Engineer: The target is a HEAT repeat domain-containing protein from Nitrospirota.

Target sequence: MKRFQDMETFTDEDVEAAIVRNEPDELHLVPLIVALASSDRSFAETVCIRLVSHLDGKVRGNAVTSLGHLARRFRILDSALVRPVIERALLDPDEYVRASAKSAADEIHQFLHWDIAGHIYG

Starting nanobody sequence: QVQLQESGGGLVQAGGSLRLSCAASGSIDDDANMGWYRQAPGKQREFVAISIEGRPFYAGSVKGRFTISRDNAKNTVYLQMNSLEPEDTAVYYCNVLIGITDYWGQGTQVTVSA

Folding the sequences together gives this model.
Amino acid sequence: MKRFQDMETFTDEDVEAAIVRNEPDELHLVPLIVALASSDRSFAETVCIRLVSHLDGKVRGNAVTSLGHLARRFRILDSALVRPVIERALLDPDEYVRASAKSAADEIHQFLHWDIAGHIYG
Amino acid sequence: QVQLQESGGGLVQAGGSLRLSCAASGSIDDDANMGWYRQAPGKQREFVAISIEGRPFYAGSVKGRFTISRDNAKNTVYLQMNSLEPEDTAVYYCNVLIGITDYWGQGTQVTVSA
């Protein structure tokens, strides 16, 4: 069975399998690749949302950063799902996740024109 | 600041090959996210290939035909395109993602005739 990082392509099933395996050193790549490569915003958004609460800070942070990538690429996100996630991530105990949240909030502001509570722009 | 310059596009018959190049100004990490996207007329820009933390990923429609590679000494990423099909006709864009900042080239036209 190939690790996600050893695959040259991916399907929805490959993404799901990686989430089930739950290995942080491969799983942290999953939100990045779906956000940067997928043509299906809804699928990519759902994957990122599933991972923003992961115990591993890099997995969680990359999922948060990837919501910013989706805002940039697709110019639309589900506000009801995403806004509370970013607001929560700005207060995350993990420094990497807080940095990821600041980056995502900046991109969401720039491309979707949302103001995220608790974030200072500029 | 990074600026990207694509080259290597052109007109080619189906079954032919082209090699696209993307030269970056400035220094980029060996494991930076670098990729290629394409946009056919009237269609959305779509993913072609990307290197994420040094690992290549491809769109299913191009796997086995296209190869992404980089020459770090030249700050250049390449897309070797073999067995080209008319459906590969598009403007191809180089992309580098550094942190949260997304850099794009101007694009290079690839046209594949039947």
């Amino acid at each position: 069975m190939k690790r996600f990082q050893d695959m040259e392509t991916f399907t929805d099933e490959d993404v799901e399998a990686a989430i089930v395996r739950n290995e942080p050193d491969e799983l942290h790549l999953v939100p990045l690749i779906v956000a940067l490569a997928s043509s299906d915003r809804s699928f990519a958004e759902t994957v990122c949302i599933r991972l923003v609460s992961h115990l591993d800070g890099k997995v969680r942070g990359n999922a948060v950063t990837s919501l910013g990538h989706l805002a940039r690429r697709f110019r639309i996100l589900d506000s009801a799902l995403v806004r509370p996630v970013i607001e929560r991530a700005l207060l995350d105990p993990d420094e990497y996740v807080r940095a990821s949240a600041k980056s995502a909030a900046d991109e969401i502001h720039q491309f979707l024109h949302w103001d995220i509570a608790g974030h200072i722009y500029g | 600041q990074v600026q990207l310059q694509e080259s290597g596009g052109g007109l080619v018959q189906a079954g032919g090959s082209l090699r696209l190049s993307c030269a970056a100004s400035g220094s980029i990490d060996d494991d930076a996210n670098m990729g290629w996207y394409r946009q056919a007329p009237g269609k959305q820009r779509e993913f072609v290939a990307i290197s994420i933390e040094g690992r290549p990923f491809y769109a299913g429609s191009v796997k086995g035909r296209f190869t992404i590679s980089r020459d770090n000494a030249k700050n250049t990423v390449y897309l070797q395109m073999n067995s080209l099909e008319p459906e590969d006709t598009a403007v191809y864009y180089c992309n580098v993602l550094i942190g949260i900042t997304d850099y794009w080239g101007q694009g290079t036209q690839v046209t594949v005739s039947a």

Analyst: Nothing here is measured: the structures and all effects on binding are a model's predictions.

Engineer: Numbering each chain sequentially, what happens with the nanobody mutations Pro56 to Leu in CDR2, and Thr101 to Pro and Asp102 to Glu in CDR3?

Analyst: Predicted affinity decreases. Originally, Pro56 grazes the target's Met7 and Glu8, Thr101 has no stable partner, and Asp102 forms a salt bridge with the target's Arg72. Glutamate keeps the charge, but this design cannot be placed reliably, so the cause is unclear.

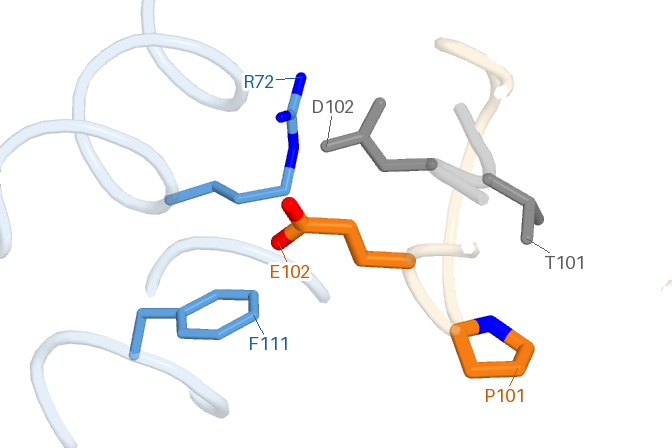
Asp102 to Glu and Thr101 to Pro near Arg72 and Phe111, with old side chains gray, new ones orange and target residues blue. Dashes in these pictures mark polar contacts in a single prediction; only those that persist from model to model count as bonds in the text.

Engineer: What about Phe57 to Gly, Leu97 to Gly and Asp102 to Pro?

Analyst: Predicted affinity decreases sharply, and the binding mode becomes uncertain. Phe57 in CDR2 rests against the target's Ile33, and Leu97 in CDR3 against its His69. Glycine removes those side chains and proline cannot form the salt bridge, so any of these could contribute.

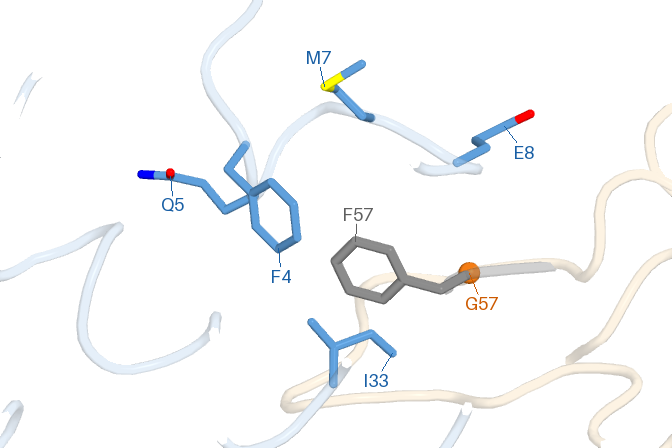
Phe57 to Gly, overlaid on the earlier pose, near the target's Phe4, Gln5 and Ile33.

Engineer: And Phe57 to Val with Asp102 to Trp?

Analyst: The pair decreases predicted affinity. Valine has less reach toward the target's Ile33, and tryptophan offers its Arg72 bulk without an opposite charge. Both are plausible costs, though the new contacts are unresolved.

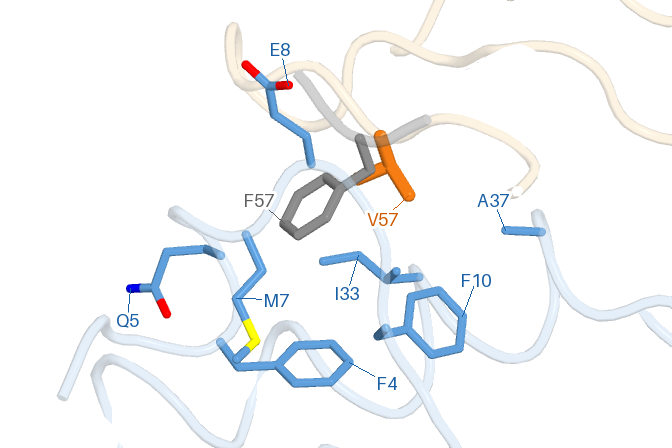
Phe57 to Val beside the target's Phe4, Phe10 and Ile33.

Engineer: How does Asp102 to Arg fare alone?

Analyst: There is a large decrease in predicted affinity. No dependable pose emerges, but replacing a salt bridge to the target's Arg72 with a like charge probably causes repulsion. The starting design remains the running best.

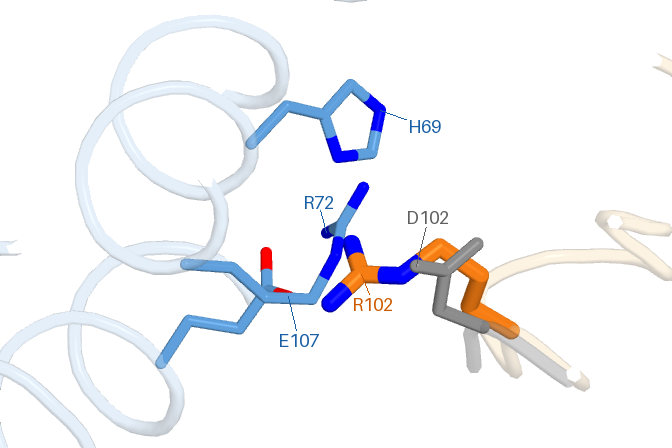
Asp102 to Arg, overlaid on the earlier pose, near the target's His69, Arg72 and Glu107.

Engineer: What do Arg55 to His and Thr101 to Pro do?

Analyst: Predicted affinity increases greatly, making this the running best. In CDR2, Arg55 lies against the target's Leu29, whereas His55 meets its Gln5. Pro101 only brushes the target's Gln110. The binder's Phe57 gains contact with the target's Gln5, Thr9 and Phe10, while its Glu53 loses a salt bridge to the target's Lys58. A closer fit to the target's N-terminal stretch may explain the gain, but neither mutation can take sole credit.

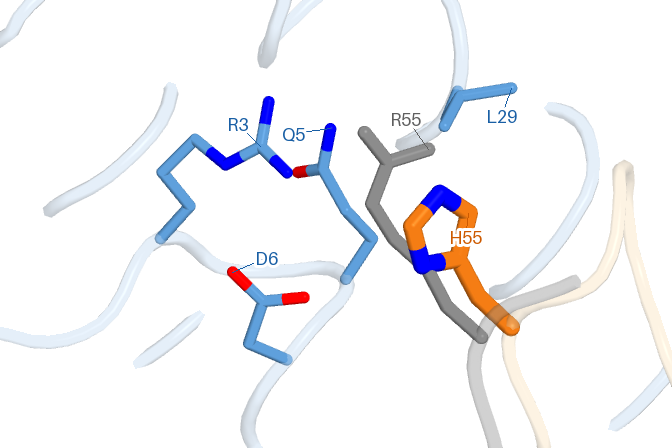
Arg55 to His among the target's Gln5, Asp6 and Leu29.

Engineer: Building on that, what about Phe57 to Lys?

Analyst: Predicted affinity decreases. The ring nestles among the target's Phe4, Gln5, Glu8, Thr9, Phe10 and Ile33. Lysine hydrogen-bonds to the target's backbone at Phe4 and Met7 and still reaches Gln5 and Ile33, but gives up the rest. The binder's Pro56 and Ile100 also lose contacts. Those bonds apparently cannot replace a ring filling this partly hydrophobic site.

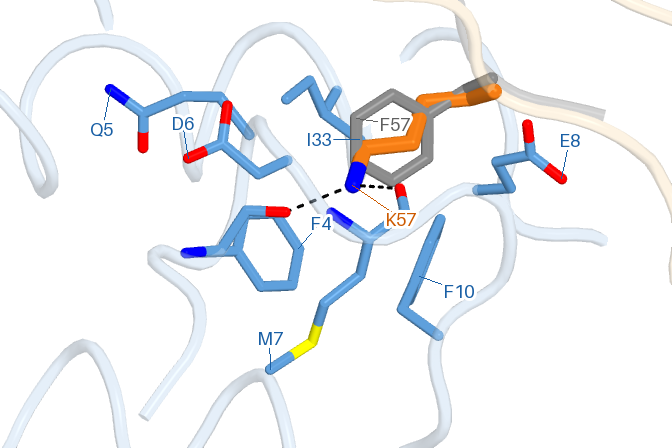
Phe57 to Lys near the target's Phe4, Met7, Phe10 and Ile33.

Engineer: What about Pro56 to Leu by itself?

Analyst: Predicted affinity is essentially unchanged. Proline sits against the target's Glu8, and leucine only skims it, while the binder's Ile52 picks up the target's Leu36. The running best keeps proline.

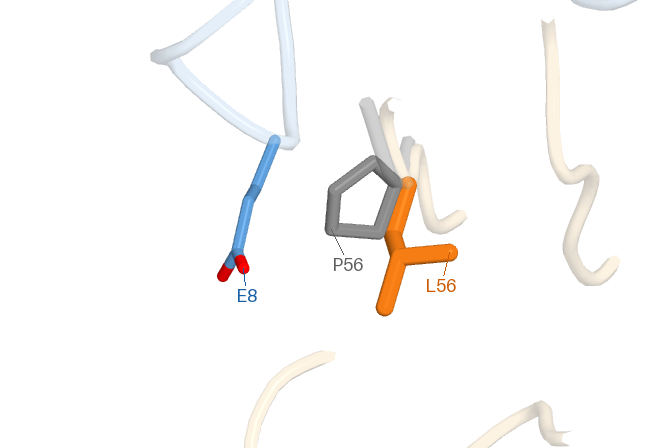
Pro56 to Leu beside the target's Glu8.

Engineer: And the binder's Asn33 to Ile, in CDR1?

Analyst: This increases predicted affinity and becomes the running best. Asparagine has no lasting contact, whereas isoleucine meets the target's Leu36. The binder's Ile52 also gains the target's Leu29 and Leu32. A nonpolar side chain likely suits this leucine-rich helical surface better than an amide does.

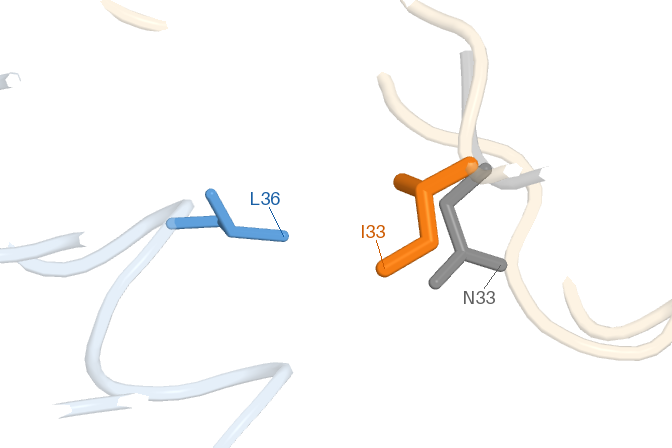
The binder's Asn33 to Ile beside the target's Leu36.

Engineer: Does Pro56 to Asn change anything?

Analyst: Predicted affinity holds about steady, so it is not carried forward. Like leucine, asparagine loosens the contact with the target's Glu8. Nonpolar and polar replacements behaving alike suggests this side chain matters little.

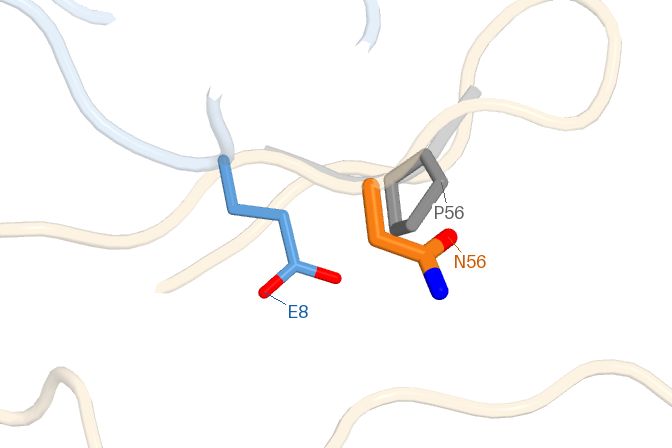
Pro56 to Asn beside the target's Glu8.

Engineer: What about Glu53 to Asp, Phe57 to Arg and Asp102 to Ser?

Analyst: Together they decrease predicted affinity steeply, leaving no trustworthy placement. They shorten a CDR2 side chain that touches the target's Leu29, put a charge in the aromatic ring's site and remove the salt bridge to its Arg72. Their shares cannot be separated.

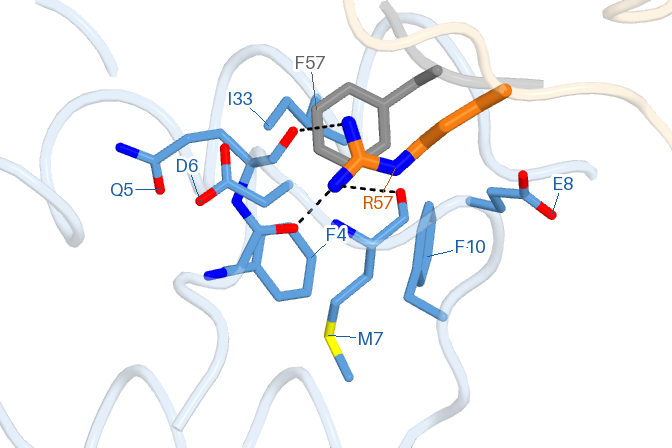
Phe57 to Arg near the target's Phe4, Glu8, Phe10 and Ile33.

Engineer: In CDR3, how about Ile100 to Tyr, Pro101 to Met and Asp102 to Gln?

Analyst: Predicted affinity increases, and all three enter the running best. Ile100 contacts the target's Asp106, Glu107 and Gln110, whereas Tyr100 lies over its Ala99, Ser100 and Ser103, small residues that may leave room for a flat ring. Met101 makes no consistent contact. Gln102 replaces the salt bridge with a hydrogen bond to the target's Arg72, so a negative charge appears dispensable. Elsewhere, the binder's His55 gains a hydrogen bond to the target's Asp6, and its Tyr58 loses one to the target's Thr9. The gain belongs to the combination.

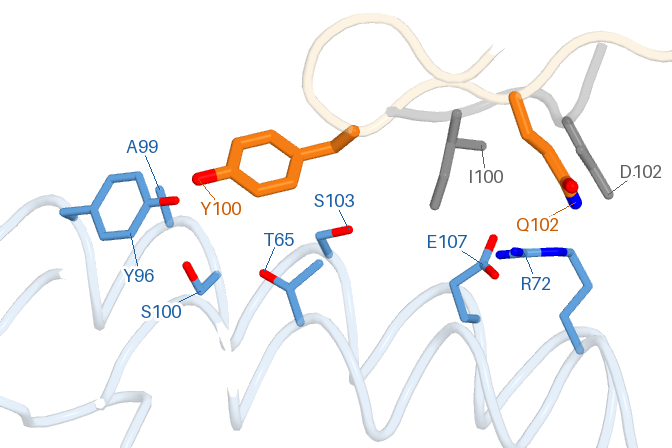
Ile100 to Tyr and Asp102 to Gln, with the old binder overlaid on the new pose, near the target's Arg72, Ala99, Ser100 and Ser103.

Engineer: What comes of the binder's Ile33 to Met, Phe57 to Tyr and Leu97 to Met?

Analyst: A large decrease in predicted affinity follows. The binder's Ile33 and Leu97 both lean on the target's Leu36 in the running best. Flexible methionines may fit there less well, and tyrosine's hydroxyl may crowd the site Phe57 fills. With the pose in doubt, these remain guesses.

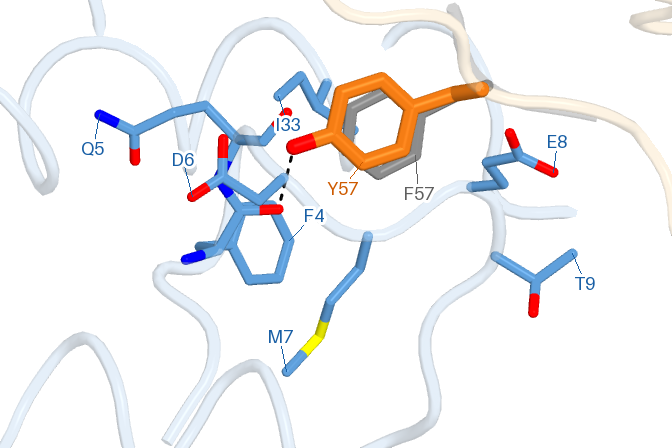
Phe57 to Tyr near the target's Phe4, Glu8, Thr9 and Ile33.

Engineer: And His55 to Phe, Tyr58 to Val and Tyr100 to Met?

Analyst: Predicted affinity decreases. Phe55 touches the target's Gln5 and Leu29 but cannot make histidine's hydrogen bonds to the Gln5 backbone and Asp6. Val58 keeps the backbone bond to the target's Glu8 and adds one to Thr9, but loses tyrosine's packing. Met100 contacts the target's Ser103 and Asp106, leaving Ala99 and Ser100. The binder's Phe57 and Ile52 also lose contacts, and its Glu53's new bonds to the target's His28 and Lys58 apparently do not compensate.

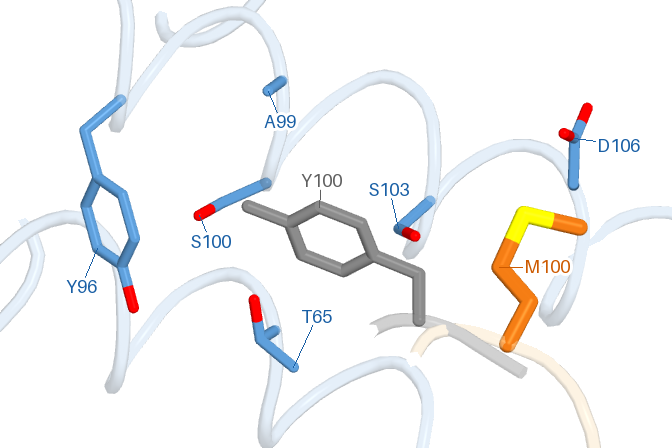
Tyr100 to Met near the target's Ala99, Ser100, Ser103 and Asp106.

Engineer: What does Tyr100 to Met do alone?

Analyst: It decreases predicted affinity. Of tyrosine's partners on the target, methionine retains only Ser103, although the binder's Leu97 regains the target's His69. The ring's broader coverage probably helps.

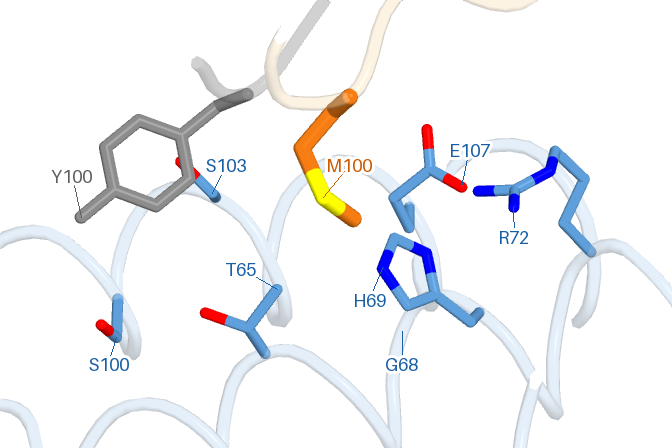
Tyr100 to Met near the target's His69, Ser100 and Ser103.

Engineer: How about Gln102 to Arg?

Analyst: Predicted affinity decreases by a wide margin. Arginine still touches the target's Arg72, but the hydrogen bond gives way to neighboring positive charges, and the binder's Tyr100 loses the target's Ser100. Repulsion would explain arginine's cost both here and in the starting design.

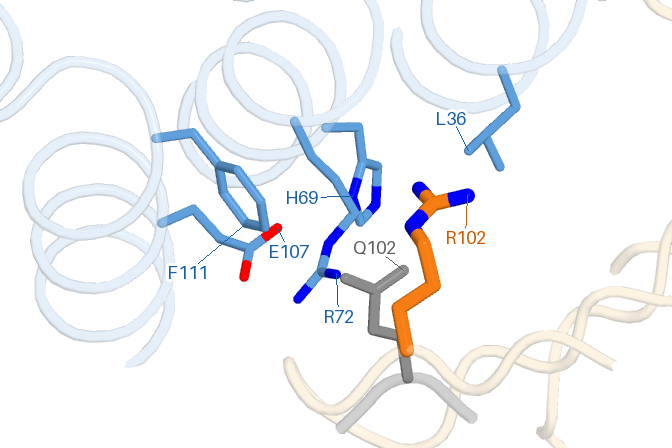
Gln102 to Arg near the target's His69, Arg72 and Glu107.

Engineer: What about Ile98 to Gln, in CDR3, with Tyr100 to Met?

Analyst: Predicted affinity stays about level, so the running best stands. Neither residue at 98 holds a contact, and Met100 again keeps only the target's Ser103. Gln98 may offset methionine's cost, but the contacts do not show how.

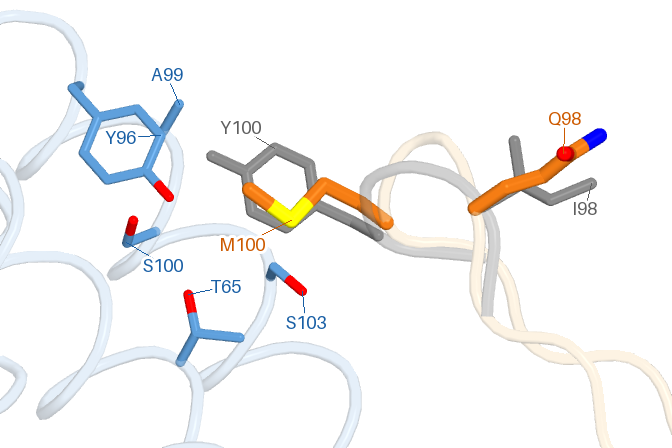
Tyr100 to Met and Ile98 to Gln near the target's Ala99, Ser100 and Ser103.

Engineer: Which design is best overall?

Analyst: The one carrying Asn33 to Ile, Arg55 to His, Ile100 to Tyr, Thr101 to Met and Asp102 to Gln. Its predicted affinity is far above the starting design's, and its interface is modelled with confidence.

Its sequence: QVQLQESGGGLVQAGGSLRLSCAASGSIDDDAIMGWYRQAPGKQREFVAISIEGHPFYAGSVKGRFTISRDNAKNTVYLQMNSLEPEDTAVYYCNVLIGYMQYWGQGTQVTVSA

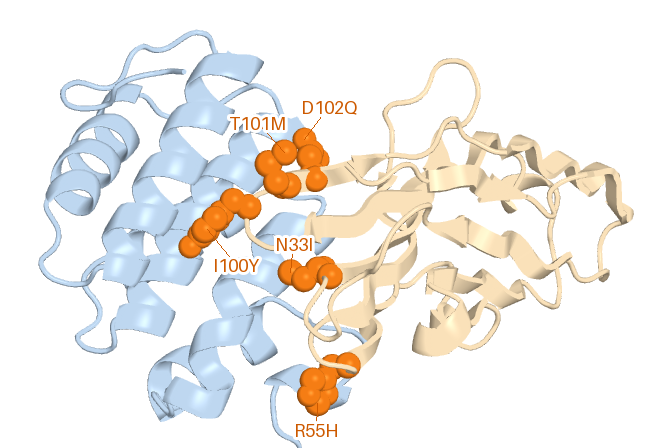
The whole complex, with the target pale blue, the binder pale orange and side chains that differ from the start as orange spheres.

Engineer: What does this target want from a binder?

Analyst: The predictions favor nonpolar side chains at binder positions 33, 50, 52 and 97, covering the target's Leu29, Leu32, Ile33 and Leu36, with framework Tyr37 and Phe47 holding its Leu36 backbone and Ala37. Along the target's N-terminal stretch, they favor phenylalanine at binder position 57, a hydrogen-bonding histidine at 55 and a backbone bond from 58 to Glu8. In CDR3, they favor a tyrosine ring at 100, though methionine is tolerated alongside Gln98, and at 102 a partner for the target's Arg72, such as glutamine or aspartate.

Binder position 56 tolerates change. The predictions argue most clearly against a positive charge at 102 and against replacing Phe57: every design that does so loses predicted affinity, although only lysine appears there as a lone mutation.